Researcher: The target is the antitoxin Xre/MbcA/ParS-like toxin-binding domain-containing protein from Tsukamurella.

Target sequence: MSDQQQADLDLVLARAAEIWAPAVIQDWLTGSNSYLGGARPIDVLRLRGPEEVLAALEAARAGVIG

Starting binder: MTKEEKAEIAIDLIDELIEEIPDGEDFYEHKDEVIEAYNSDASGEDFDQLLRDIFFFLFSYEGEISEELRTLLYDAYEKIKN

Co-folded model of the target and the binder:
């Protein structure tokens, strides 16, 4: 894992920890996400960086379904 | 677990959340979404994804509810995700 990928992950984890417990964060990161078109947030984070993942996190927090 | 059983668990849980957080505006909307998806011919995969999305929203309220309801929330999630 590159230094940039680790920083991106740390950012996402810090923001997710504001709303969820650690076990919930893990389940969210590793499962299908509707906002990301069915992709897993952890895969999007690795391949495209944190911006879309942070947007998906805010959508989940706001109760946006679909 | 059947689509019906999953729907019943989610709806009952949302009803409990409404009682503890009556100003939770999105709870009624999400309850309606579960009912509508259950009554549709949506695939089991689409229904499972809807419930997953709803549960992550509900987990954001974990710090605002009683420990008893928090336990019900986690128990319901574990039943549905399998």
């Amino acid at each position: 894992m590159s230094d940039q990928q680790q920083a991106d992950l740390d950012l996402v984890l810090a923001r997710a920890a504001e709303i969820w417990a650690p076990a919930v964060i893990q389940d969210w990161l590793t499962g299908s996400n509707s906002y990301l078109g069915g992709a897993r947030p952890i895969d999007v984070l690795r391949l495209r960086g944190p911006e879309e993942v942070l947007a998906a996190l805010e959508a989940a927090r706001a109760g946006v379904i679909g | 677990m059947t689509k019906e059983e999953k729907a019943e668990i989610a709806i009952d849980l949302i009803d409990e959340l409404i009682e503890e957080i009556p100003d939770g505006e999105d709870f009624y909307e999400h309850k309606d979404e579960v009912i509508e998806a259950y009554n549709s011919d949506a695939s089991g995969e689409d229904f499972d994804q809807l419930l997953r999305d709803i549960f992550f929203f509900l987990f954001s309220y974990e710090g605002e509810i009683s420990e008893e309801l928090r336990t019900l929330l986690y128990d319901a999630y574990e039943k549905i995700k399998n």

Modeller: All structures and binding outcomes here are computed, not measured.

Researcher: The first trial changes the binder with Q49L, R52L and D53T. What happens?

Modeller: Predicted binding is greatly reduced. In the starting design, these helix 3 residues hydrogen-bond to the target: Q49 to S32 and S34, R52 to the backbone of D27 and S32, and D53 to S34. The variant has no reliable placement, plausibly because leucine side chains cannot form such bonds and threonine is short.

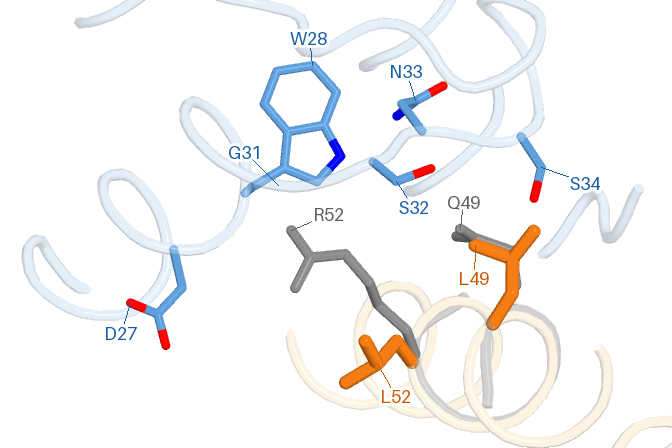
R52L and Q49L overlaid on the earlier pose near target D27, S32 and S34, with old side chains gray, new ones orange and target residues blue. The close-ups each come from a single predicted structure, whose polar contacts are dashed; the description keeps to bonds found in a majority of the models.

Researcher: What about D53N, F57M and F59Y?

Modeller: The calculation strongly disfavors them. D53 loses its charge, F57 its ring against target A62 and G63, and position 59 gains a hydroxyl beside nonpolar target V24. No dependable pose emerges, and the effects cannot be separated.

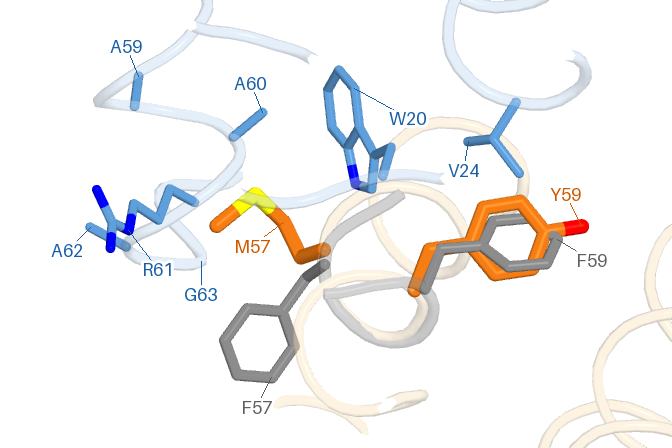
F57M and F59Y overlaid on the earlier pose near target V24, A62 and G63.

Researcher: And Q49Y, D53G and F56M?

Modeller: These are predicted to be highly deleterious. Y49 rests against target S32 and S34 without glutamine's hydrogen bonds, and G53 cannot bond to S34. M56 keeps phenylalanine's contacts with target W20, V24 and W28 but misses D27. Binder H30 and E33 also leave target I65.

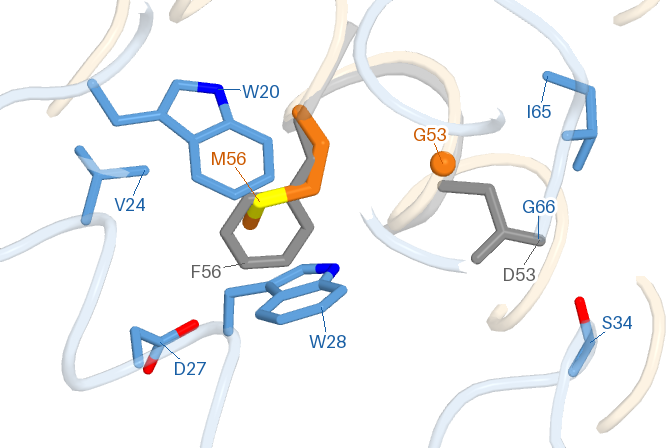
F56M and D53G near target W20, W28, S34 and I65.

Researcher: How do E33R, E62A and Y74W fare?

Modeller: Predicted binding drops sharply, and the pose shifts. Position 33 loses target I65, while A62 meets target Q26. On helix 4, W74 trades tyrosine's contact with target V24 for L13, P22, I25 and Q26. The new packing apparently fails to replace the old.

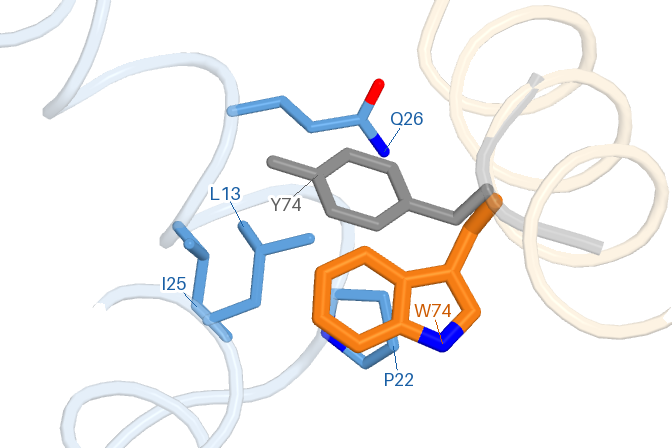
Y74W near target L13, P22, I25 and Q26, with the old binder overlaid on the new pose.

Researcher: What do I21L, G24N and F57Y do?

Modeller: They improve predicted binding, and this variant becomes the reference. Y57 covers target A62 and G63 as phenylalanine did, so a flat ring seems to suit these small residues. Binder loop positions 21 and 24 make no lasting target contact, and E33 leaves target I65. The contacts do not explain the gain.

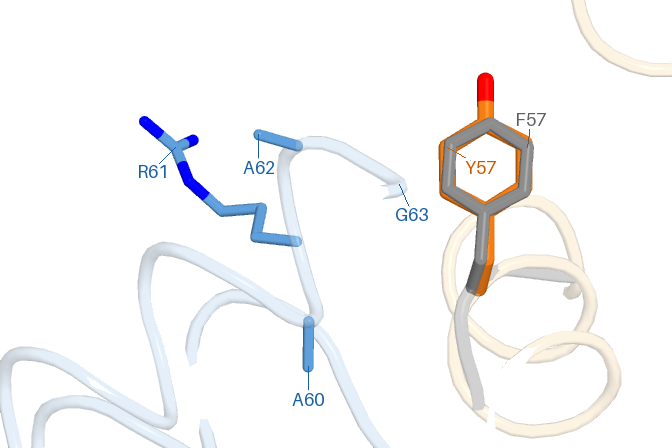
F57Y beside target A62 and G63.

Researcher: Next are Y57V, F59L and Y77H.

Modeller: Predicted binding falls far below the reference, with no trustworthy pose. Valine removes the ring over target A62 and G63, leucine replaces the one against target V24, and histidine may be too short for Y77's hydrogen bond to target D27.

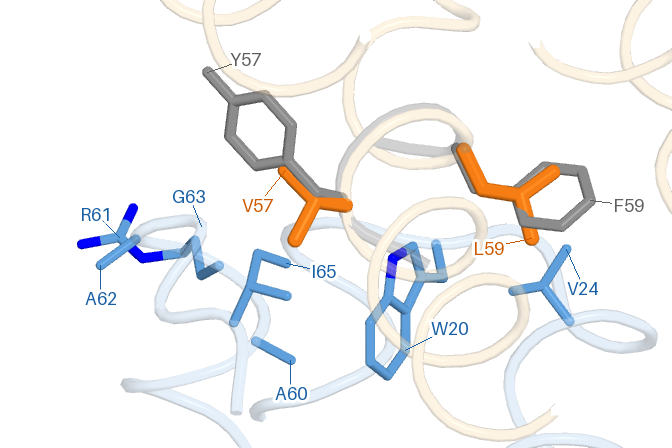
Y57V and F59L overlaid on the earlier pose near target V24, A62 and G63.

Researcher: And D53W, I54W and F56L?

Modeller: They are strongly disfavored by the calculation, which finds no convincing placement. Adjacent tryptophans may crowd target S34 and I65, where smaller side chains sat. Leucine also offers less surface than F56 to target W20 and W28.

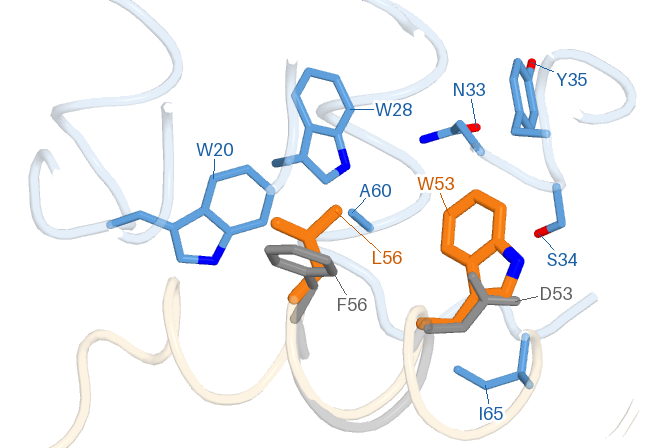
F56L and D53W overlaid on the earlier pose near target W20, W28, S34 and I65.

Researcher: What follows from H30L, Y57W and S60Y?

Modeller: A large reduction in predicted binding. In the reference, H30 lies against target I65, Y57 covers target A62 and G63, and S60 grazes target I19 and W20. The variant's pose is uncertain, perhaps because the larger rings do not fit.

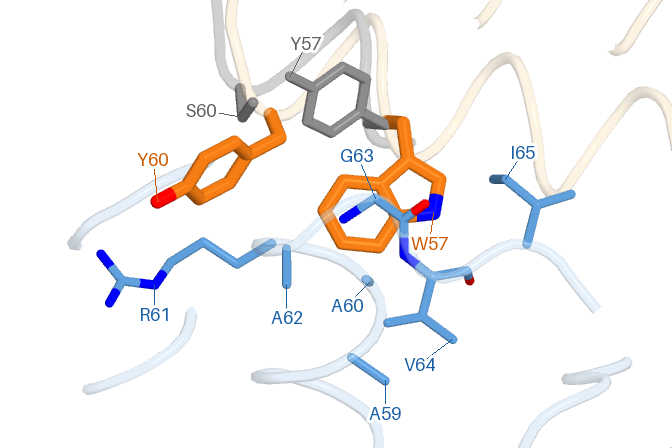
Y57W and S60Y overlaid on the earlier pose near target R61, A62 and G63.

Researcher: How about D53N, F59I and Y77P?

Modeller: The set is predicted to be very deleterious, with no settled pose. It alters the partners of target S34 and V24, and removes the hydroxyl that bonds to target D27. Proline may also distort helix 4.

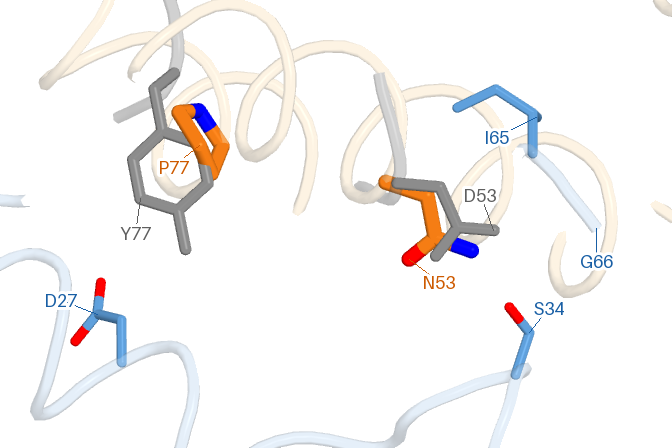
D53N and Y77P overlaid on the earlier pose near target D27 and S34.

Researcher: And F59L, S60Y and Y77N?

Modeller: Predicted binding is again much reduced, and the binder cannot be placed reliably. Tyrosine may crowd target I19 and W20, which serine only brushed, while asparagine probably falls short of target D27.

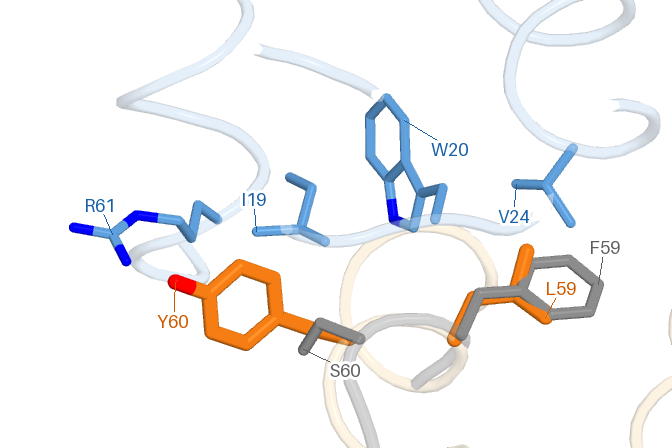
S60Y and F59L overlaid on the earlier pose near target I19, W20 and V24.

Researcher: What about D15E, E19K and F59L?

Modeller: The calculation favors them, making this the new reference. L59 keeps the nonpolar contact with target V24, so the earlier losses involving F59L probably owe more to its companion changes. Positions 15 and 19, on helix 1, have no consistent target contact. Binder E78 no longer sits near the like-charged target D27, which may help, but no single change can take the credit.

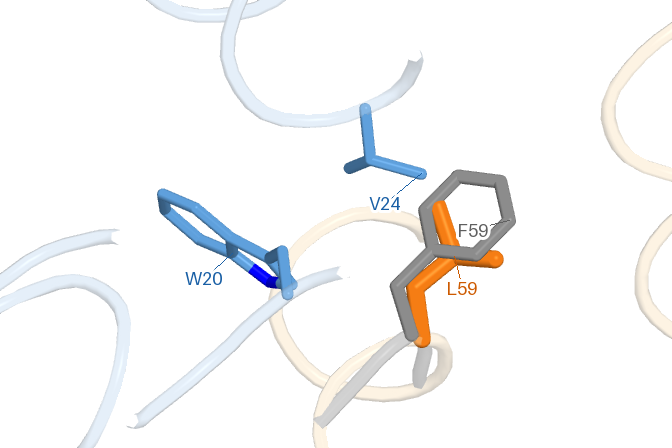
F59L beside target W20 and V24.

Researcher: Then L17M, D26I and L72K?

Modeller: These are predicted to be beneficial and join the reference. On helix 2, D26 only skimmed target A62, and I26 lightly touches both A62 and G63. Binder H30 gains contact with target G63, and E33 regains target I65. Removing a charge near this small-residue patch may let the helix settle closer, though M17 and K72, without steady target contacts, could contribute indirectly.

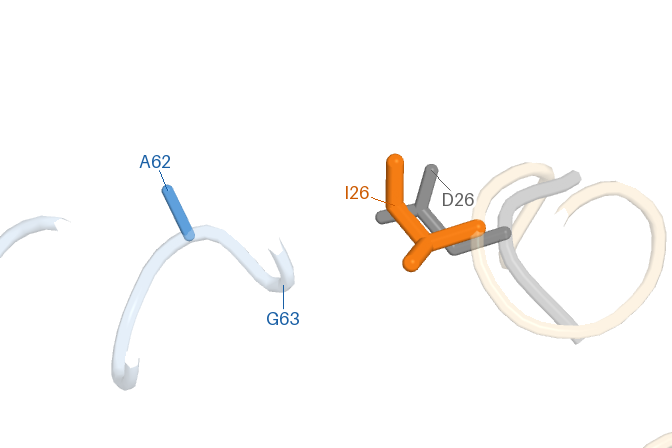
D26I beside target A62 and G63.

Researcher: How do R52Y, Y57R and E62D compare?

Modeller: Predicted binding is far weaker, with no credible pose. Tyrosine is unlikely to reproduce R52's hydrogen bonds to the target backbone. R57 puts a positive charge where the ring lay against target R61, A62 and G63, possibly repelling R61. E62 had only grazed target A21.

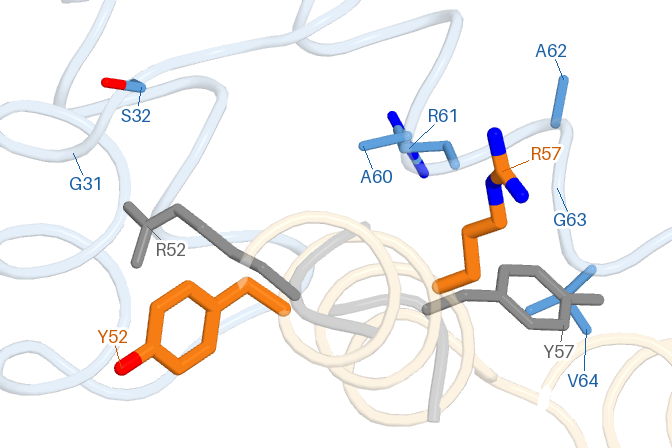
Y57R and R52Y near target G31, S32, R61 and A62.

Researcher: And E33D, R52Y and Y57W?

Modeller: The calculation heavily disfavors them. The pose shifts, with neither D33 nor Y52 holding a target contact, so the packing on target I65 and the arginine's backbone bonds are gone. W57 lands on target R46, away from tyrosine's patch.

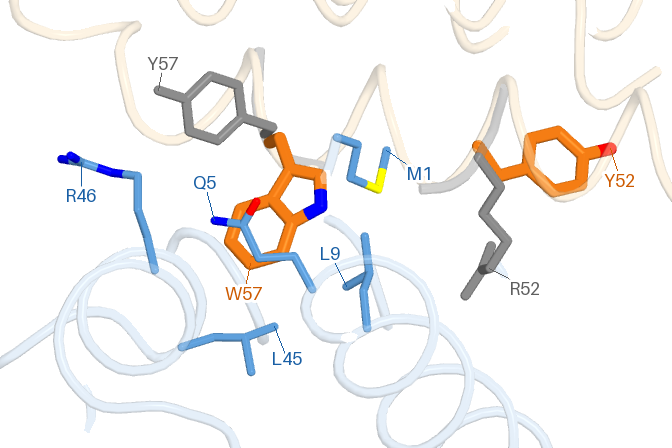
Y57W and R52Y with target L45 and R46, the old binder overlaid on the new pose.

Researcher: What comes of I26L, Q49M and F56Y?

Modeller: Predicted binding is reduced, though less severely. L26 packs against target G63, and M49 against target S32, N33 and S34, but without hydrogen bonds. Y56 keeps target W20, V24 and W28 and bonds to the backbone of target D27. Meanwhile, R52 loses its backbone bonds to target D27 and S32, so the new hydroxyl may be displacing it.

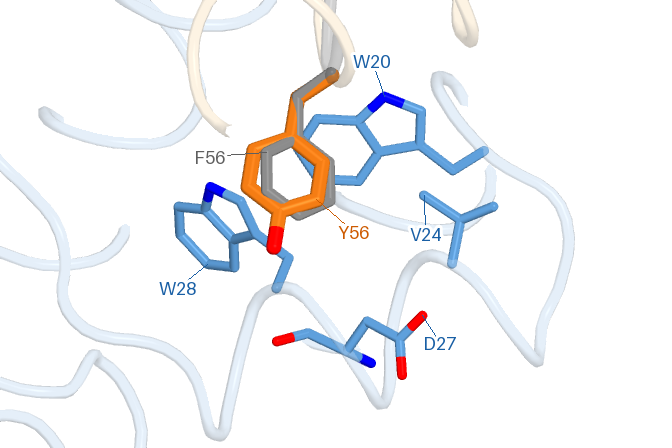
F56Y among target W20, V24, D27 and W28.

Researcher: And F56W, Y77W and K81Y?

Modeller: They cause a steep fall in predicted binding and leave the pose unresolved. Tryptophan may overfill the space F56 occupies by target W20 and W28. Target D27 also loses both Y77's hydroxyl and its salt-bridge partner, K81.

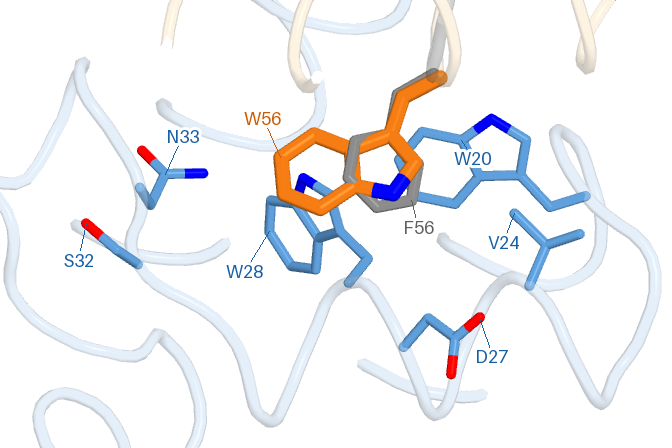
F56W overlaid on the earlier pose near target W20, V24, D27 and W28.

Researcher: What about L59V, E62Q and Y77Q?

Modeller: They are predicted to be strongly deleterious, and the binder docks differently. Position 59 leaves target V24 for L9, Q62 bonds to target D10, and Q77 merely brushes target Q6. Shortening the partners of target V24 and D27 may undermine the original site.

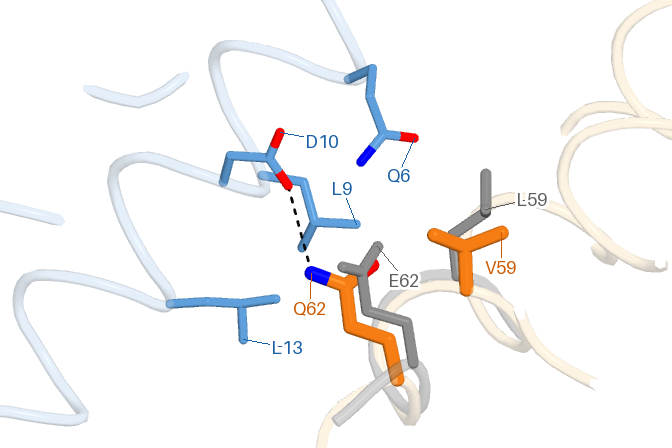
L59V and E62Q near target L9, D10 and L13, with the old binder overlaid on the new pose.

Researcher: Which design is best overall?

Modeller: The one combining I21L, G24N and F57Y; D15E, E19K and F59L; and L17M, D26I and L72K. Its predicted binding is greatly improved over the start, and its modelled interface is confident.

Final sequence: MTKEEKAEIAIDLIEEMIKELPDNEIFYEHKDEVIEAYNSDASGEDFDQLLRDIFFYLLSYEGEISEELRTKLYDAYEKIKN

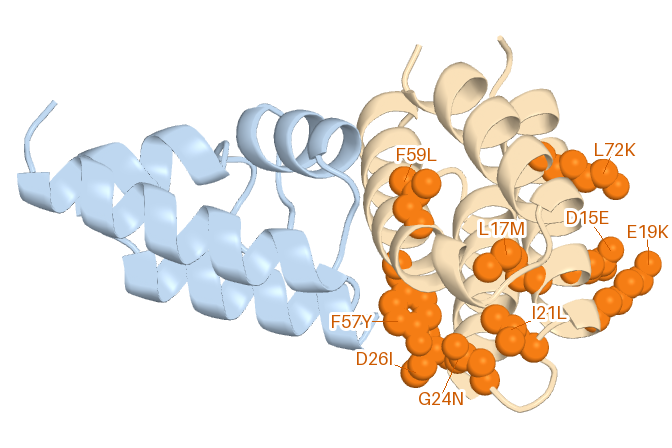
The final complex, with the target pale blue, the binder pale orange and side chains differing from the start as orange spheres.

Researcher: What does this target want from a binder?

Modeller: The predictions favor a hydrophobic center with polar anchors, mostly on binder helix 3. F56 sits among target W20, V24 and W28, while L59 and Y74 cover target V24. A tyrosine-sized ring at 57 lies over target A62 and G63, and H30, E33 and L50 pack against target I65.

Around that center, they favor hydrogen-bonding side chains: Q49 for target S32, R52 for the backbone of target D27 and S32, and D53 for target S34. Target D27's carboxylate pairs with Y77's hydroxyl and K81's positive charge.

Disfavored sets replace these anchors or F56, put tryptophan at 57, or add bulk at 54 or 60. Favored sets pair conservative interface swaps with changes at or beyond its edge. Because the changes always come in groups, each single-position preference remains an inference.